The target is a bacterial DUF2283 domain-containing protein: MNEITLTIHADEGHGWLYITNEQMVEYGLSKDDFSKFSYYDDEGVYAEEDVDASKVIDAVTNKGISIAFEEIAVEGLSPIRELKRTGS

The starting antibody Fv, numbered sequentially along each chain (H: heavy, L: light; target residues take no prefix): VH: QVQLVQSGAEVRKPGASVTVSCKTSGYNITYYPTVWVRQAPGQGLEWMGVIFSDDGSTYFAQKFKGRVTLTRDTSTSTVFMELSSLRSDDTAIYYCARPLRKYLKFLKSISLGFWGQGTLVTVSS VL: DIVMTQSPLSLPVTPGEAASISCRSSQSVQVYYGINLLDWYLQKPGQSPQLLIYLASKRATGVPHRFSGSGSGTEFTLKISRVEAEDVGVYYCMQSYGSPTFGQGTKVEIK

Predicted starting complex, target first:
Amino acid sequence: MNEITLTIHADEGHGWLYITNEQMVEYGLSKDDFSKFSYYDDEGVYAEEDVDASKVIDAVTNKGISIAFEEIAVEGLSPIRELKRTGS
Amino acid sequence: QVQLVQSGAEVRKPGASVTVSCKTSGYNITYYPTVWVRQAPGQGLEWMGVIFSDDGSTYFAQKFKGRVTLTRDTSTSTVFMELSSLRSDDTAIYYCARPLRKYLKFLKSISLGFWGQGTLVTVSS
Amino acid sequence: DIVMTQSPLSLPVTPGEAASISCRSSQSVQVYYGINLLDWYLQKPGQSPQLLIYLASKRATGVPHRFSGSGSGTEFTLKISRVEAEDVGVYYCMQSYGSPTFGQGTKVEIK
Repeated sequence: MNEITLTIHADEGHGWLYITNEQMVEYGLSKDDFSKFSYYDDEGVYAEEDVDASKVIDAVTNKGISIAFEEIAVEGLSPIRELKRTGS
Repeated sequence: QVQLVQSGAEVRKPGASVTVSCKTSGYNITYYPTVWVRQAPGQGLEWMGVIFSDDGSTYFAQKFKGRVTLTRDTSTSTVFMELSSLRSDDTAIYYCARPLRKYLKFLKSISLGFWGQGTLVTVSS
Repeated sequence: DIVMTQSPLSLPVTPGEAASISCRSSQSVQVYYGINLLDWYLQKPGQSPQLLIYLASKRATGVPHRFSGSGSGTEFTLKISRVEAEDVGVYYCMQSYGSPTFGQGTKVEIK
């Protein structure tokens, strides 16, 4: 069974599931699939936990790939909130 | 440091009500639900219900509907469980617990990573 | 409700030996391919329960590597590779796919 590791980024109040640009291509996603609640950098998308993270999980698992999760948490507010948003 | 500290042991007669408190620290309760689990003497764990502290919504196991009330006071970071119409078979240790939100929210899963110390409620005539 | 059935219910062990506990659910607890909403908890004598394993196979923070979980769908196993005296207690599986329910518990004790 093939498995990939995806990183959950969390702060005091929120979480995001990170997917790289290369992974998005592999699993048939683009930035346009994500709502205005997610963020991006040069290398990927921080998929927002309530609206967008399930789209990543669906795309990966629908190809028969399982997911291992690792977490990076910060105290207070994450610098992710200062990045550009996806959508609209 | 996450802590859940429960109120002390209670003794009640059948037909009465009891309230157990769960005071939390080390996190903002509006970001995490609080689950209640009980354990009768010599018995296993039994899931009772959950309160979502942001809006106060609740969900209960069918066995407890109509007898359990869950409330919270966000200003004191405290959750309350009231069990009414007590019977002798409600004698149990009652636990509050908090899930691992950061891993499991995406999956809508409740994996209980943090537990209170338990509160013994004894119902006897 | 989803019924969780554990076996054995009592498991006397010698320190240093391996132990295995099974848990079967009355219906699948898989939410996605490879992702199962199945936890394992340990309750040591006189203590509150503690989370050992979540998502069938992930160790909770601070849980020793001698504990491992496996399984998918309806059948799950908790293994302890070398039982230590501190591992004594009652082990519970729990599903959270539906309304959460616990197994009956497996009492592990030193013989």

All structures and binding effects here are computed predictions, not laboratory measurements.

## Variant 1

H:R101M and H:L104Y replace CDR-H3 residues that have no steady target contact, while L:Y33L replaces a CDR-L1 tyrosine lying against M1, G64 and I65. Keep or toss, binding-wise?

Keep; predicted binding improves greatly, and this becomes the running best. In a shifted pose, H:M101 meets F69 and E71, H:Y104 rests against I8 and hydrogen-bonds to E71, and L:L33 touches T61. Putting two idle positions to work probably helps, though this variant cannot divide the credit.

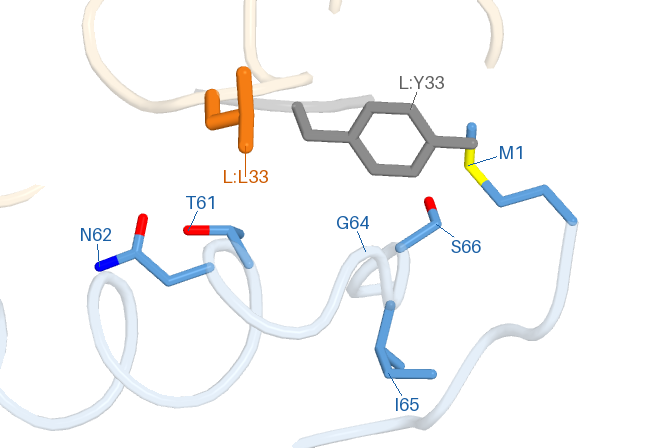
L:Y33L near T61, G64 and I65, with the old side chain gray, the new one orange and target residues blue. Here and below, any dashes link polar atoms that lie close in one sampled model; the description keeps to bonds found in a majority of the models.

## Variant 2

H:Y32F, H:Y104F and L:Y32F each remove a hydroxyl. H:Y32 in CDR-H1 and H:Y104 both hydrogen-bond to E71, while L:Y32 touches S54, I57 and D58. Would I regret ordering this?

Probably; predicted binding gets much worse. H:F32 loses steady contact, H:F104 leaves E71 and sits among I8, A10, G15 and E49, and L:F32 retains only I57. Phenylalanine cannot donate a side-chain hydrogen bond, so the lost bonds to E71 are a plausible cause.

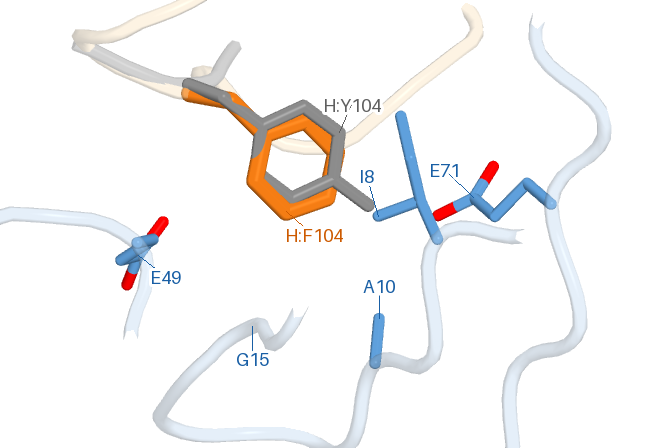
H:Y104F among I8, A10, G15, E49 and E71.

## Variant 3

In CDR-H3, H:L100 only grazes E71. H:K102 touches A10 and E71, hydrogen-bonds to the D11 backbone, and bonds to E71 through its own backbone. Is binding lower or higher after H:L100N and H:K102H?

Higher, by prediction, and both substitutions carry forward. H:N100 still grazes E71, and H:H102 keeps A10 and the backbone bond to E71. Neither gains a contact, so the benefit may come from a shift in pose, which brings H:Y104 against E49 and H:F106 against F69.

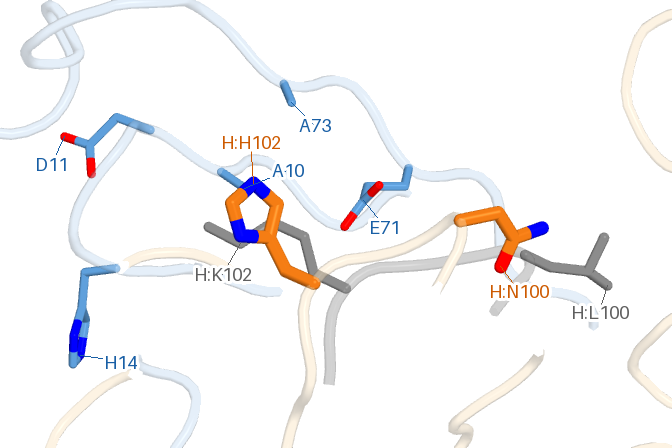
H:L100N and H:K102H near A10, D11 and E71.

## Variant 4

H:Y104L replaces the ring that touches I8 and E49 and bonds to E71. L:A60H changes a CDR-L2 residue with no steady contact. Keep or toss?

Toss; modelled binding worsens sharply. The pose moves, and H:L104 retains I8 and E49 but loses E71, while L:H60 finds no partner. Leucine's lack of both ring and hydroxyl is the likelier cause, although the substitutions are not separated.

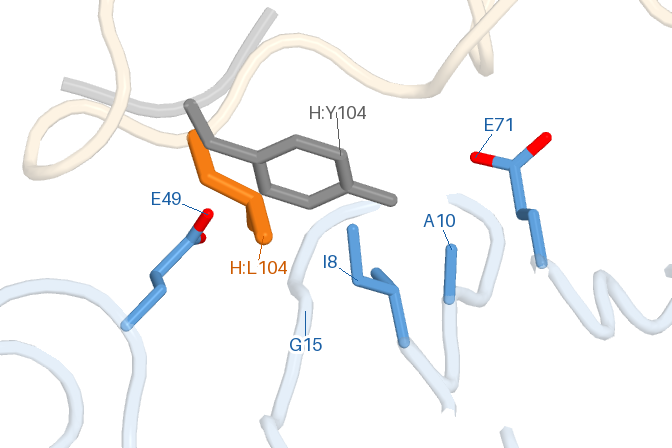
H:Y104L beside I8, E49 and E71.

## Variant 5

H:Y104S alone puts a small hydroxyl-bearing residue where tyrosine spans I8, E49 and E71. Is it an order I'd regret?

Probably; computed binding is far worse. No reliable pose emerges, so new contacts cannot be assigned. Serine is presumably too short to fill the space or carry its hydroxyl to E71.

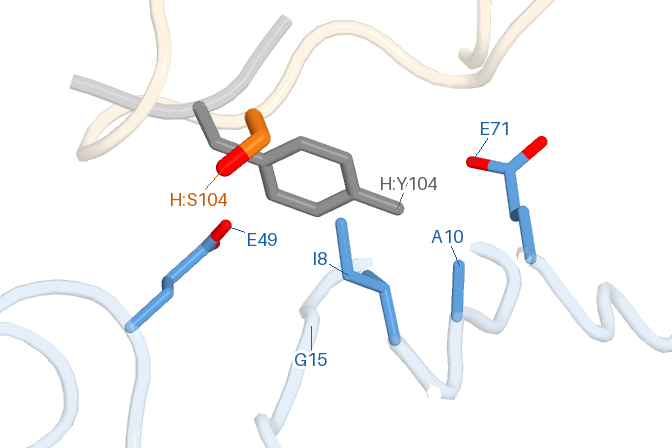
H:Y104S with I8, E49 and E71.

## Variant 6

L:L33 now lies along G64, I65 and S66, and its backbone hydrogen-bonds to that of I67. Is binding lower or higher after L:L33H?

Lower, as predicted by the modelling. L:H33 touches only G64 and lacks the backbone bond, and L:K58 loses a salt bridge to E70. A rigid, polar ring may fit this stretch less well than leucine.

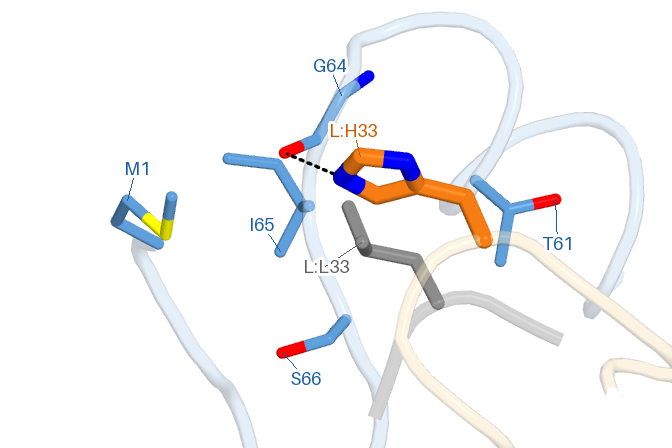
L:L33H beside G64, I65 and S66.

## Variant 7

H:H102L replaces the histidine that touches A10 and bonds to E71 through its backbone. L:L33Q replaces the leucine lying along G64 to I67. Keep or toss?

Toss; binding is expected to worsen. H:L102 keeps the backbone bond and trades A10 for contact with E71, while L:Q33 touches only T61, without the I67 bond. A polar residue may again be a poor fit at L:33, but H:L102 could share the blame.

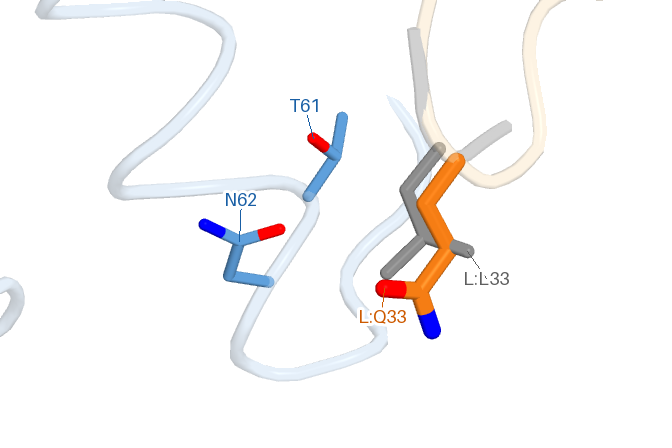
L:L33Q near T61 and N62, with the old binder laid onto the new pose.

## Variant 8

L:I35T changes a CDR-L1 isoleucine resting on I67 and F69. Would I regret ordering it?

No, it improves predicted binding and joins the running best. L:T35 retains F69 and adds a hydrogen bond to the I67 backbone, while L:Y32 also reaches F69. Threonine keeps isoleucine's branched shape and supplies a hydroxyl, which probably suits a strand offering both a hydrophobic side chain and accessible backbone.

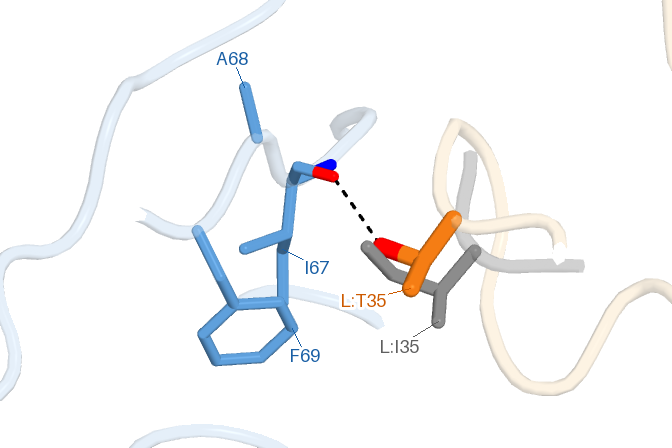
L:I35T beside I67, A68 and F69.

## Variant 9

H:Y104 still contacts I8 and E49 and bonds to E71. Is binding lower or higher after H:Y104Q?

Much lower, the prediction says. H:Q104 touches I8 and hydrogen-bonds to E49 instead of E71. A flexible amide bonded to another glutamate apparently cannot replace a ring that holds its hydroxyl at E71.

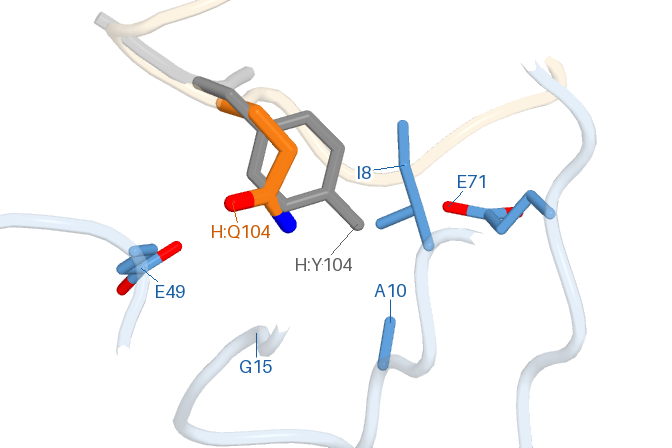
H:Y104Q among I8, E49 and E71.

## Variant 10

H:Y104F, now on its own, removes the hydroxyl bonded to E71 and leaves the ring that meets I8 and E49. Keep or toss?

Toss; computed binding worsens. H:F104 touches I8, G15 and E49 but loses E71, and the L:L33 backbone bond to I67 also disappears. The loss is milder than with glutamine, suggesting that both ring and hydroxyl contribute.

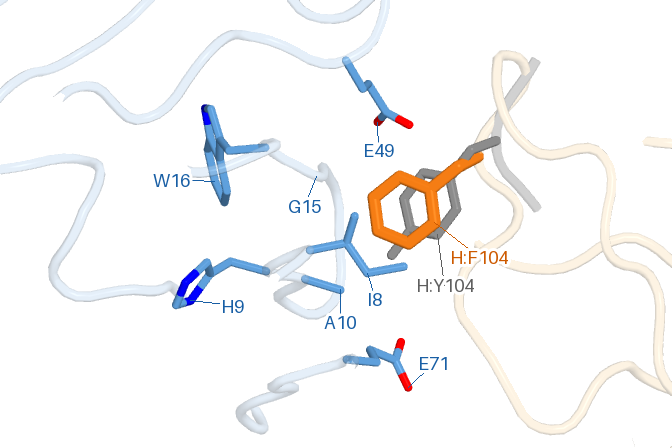
H:Y104F with I8, G15, E49 and E71.

## Variant 11

H:M101R and L:L33Y restore two starting residues. H:M101 rests against E71, while L:L33 touches G64 and S66 and bonds to the I67 backbone. Would I regret this order?

Probably; predicted binding falls steeply. H:R101 only brushes E71, forming no salt bridge despite its charge. L:Y33 turns to I57 and F69 and keeps its backbone bond, but H:H102 and L:T35 lose their hydrogen bonds to the target. The larger side chains may unsettle both loops.

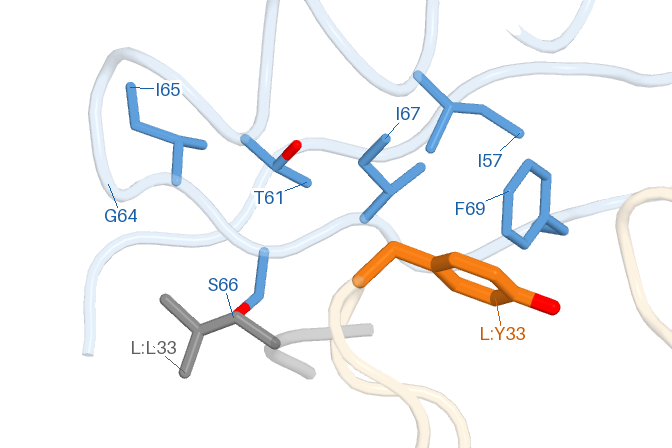
L:L33Y near I57, G64, S66, I67 and F69.

## Variant 12

H:F106 in CDR-H3 nestles among I8, E49, A53, I57 and F69. Is binding lower or higher after H:F106V?

Far lower in the prediction, with no dependable pose from which to read contacts. Valine is hydrophobic too, but probably too small to span this largely nonpolar patch.

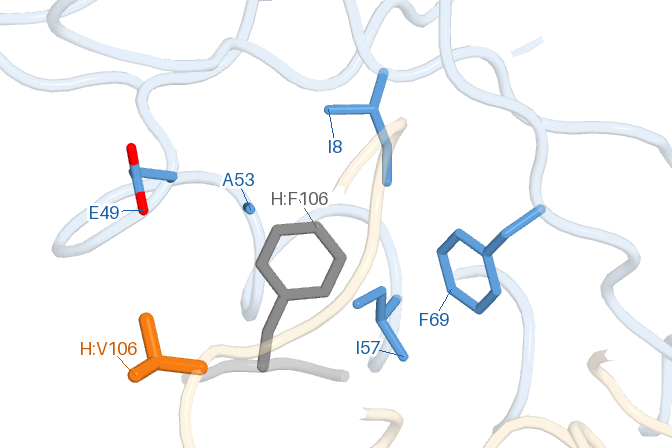
H:F106V among I8, E49, A53, I57 and F69, with the variant laid onto the earlier design's pose.

## Variant 13

L:L33Y comes alone this time, replacing the leucine that touches G64 and S66 and pairs with the I67 backbone. Keep or toss?

Toss; modelled binding worsens. L:Y33 spreads over M1, T61, G64, I65 and S66, but here lacks the backbone bond, and L:Y32 and L:T35 lose F69. Both neighbours also lose contacts in variant 11, so the ring may disturb how the loop sits. The larger drop there suggests that methionine also outperforms arginine at H:101.

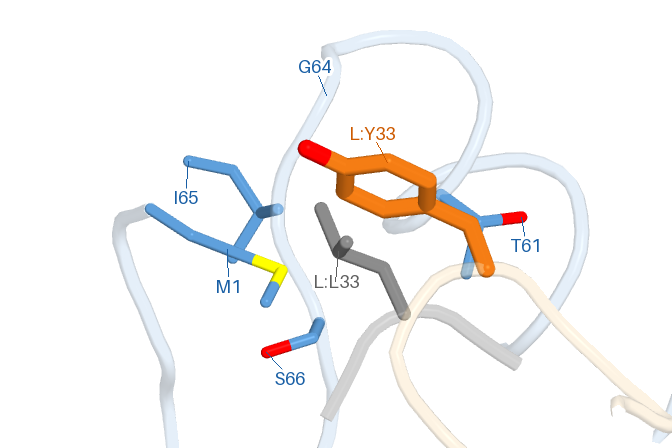
L:L33Y beside M1, T61, G64, I65 and S66.

## Variant 14

L:L33T shortens the leucine beside G64, S66 and I67, while L:G34W enlarges a glycine that just skims S66 and I67. Would I regret ordering the pair?

Probably; expected binding is much worse. L:T33 moves to I57 and F69 without the backbone bond, L:W34 meets S66, and L:T35 loses F69. Tryptophan's bulk or the loss of glycine's flexibility may distort the loop, though the threonine at L:33 could also be responsible.

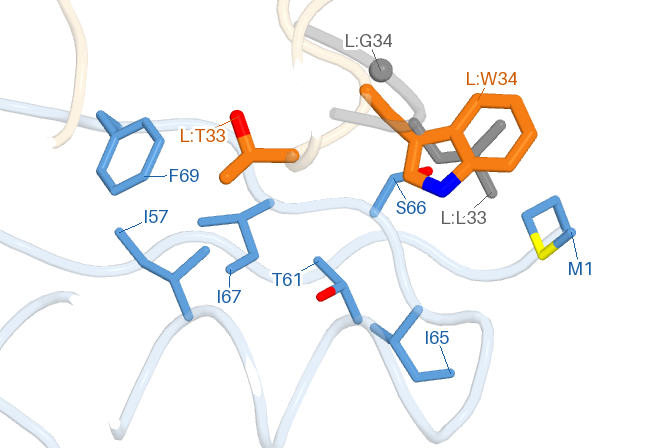
L:L33T and L:G34W near I57, S66 and F69, with the old binder laid onto the new pose.

## Variant 15

H:K105 makes only glancing contact with D50, while H:F106 sits against I8, E49, A53, I57 and F69. Is binding lower or higher after H:K105R and H:F106M?

Predicted binding is far lower, and the pose is too uncertain to interpret. Arginine preserves the charge, so losing the aromatic ring is the likelier cause, consistent with variant 12 but not isolated here.

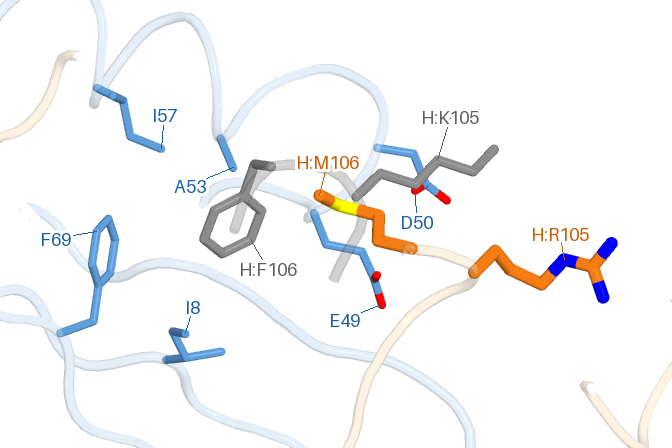
H:K105R and H:F106M near I8, D50, I57 and F69, with the variant laid onto the earlier design's pose.

## What the predictions favor

The overall best is variant 8, predicted to bind far better than the start. It carries H:L100N, H:R101M, H:K102H, H:L104Y, L:Y33L and L:I35T: VH: QVQLVQSGAEVRKPGASVTVSCKTSGYNITYYPTVWVRQAPGQGLEWMGVIFSDDGSTYFAQKFKGRVTLTRDTSTSTVFMELSSLRSDDTAIYYCARPNMHYYKFLKSISLGFWGQGTLVTVSS VL: DIVMTQSPLSLPVTPGEAASISCRSSQSVQVYLGTNLLDWYLQKPGQSPQLLIYLASKRATGVPHRFSGSGSGTEFTLKISRVEAEDVGVYYCMQSYGSPTFGQGTKVEIK

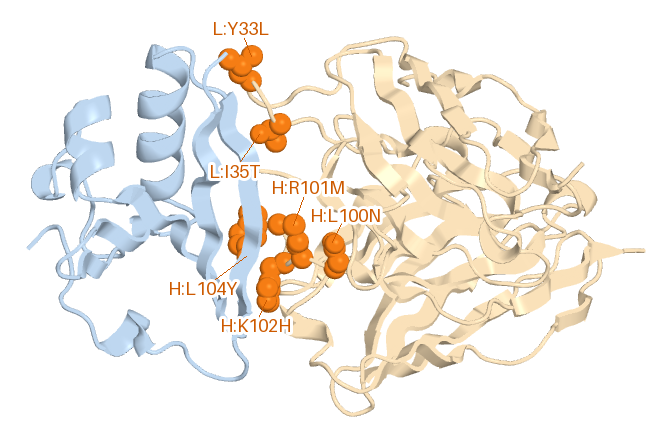
The final complex, with the target pale blue, the binder pale orange and side chains that differ from the start as orange spheres.

In CDR-H3, the predictions favor two aromatic anchors: tyrosine at H:104, lying against I8 and E49 with a hydrogen bond to E71, and phenylalanine at H:106, covering the patch formed by I8, A53, I57 and F69. Methionine at H:101 and the backbone of H:102 also engage E71.

In CDR-L1, they favor residues that fit along the target strand at I67: leucine at L:33, with its backbone paired to the strand, and threonine at L:35, which adds a hydrogen bond while still touching F69.

They argue against removing the ring or hydroxyl at H:104, shrinking H:106, and placing histidine or tyrosine at L:33. Arginine at H:101, methionine at H:106, glutamine or threonine at L:33 and tryptophan at L:34 also look unfavorable, though each is seen only alongside other substitutions.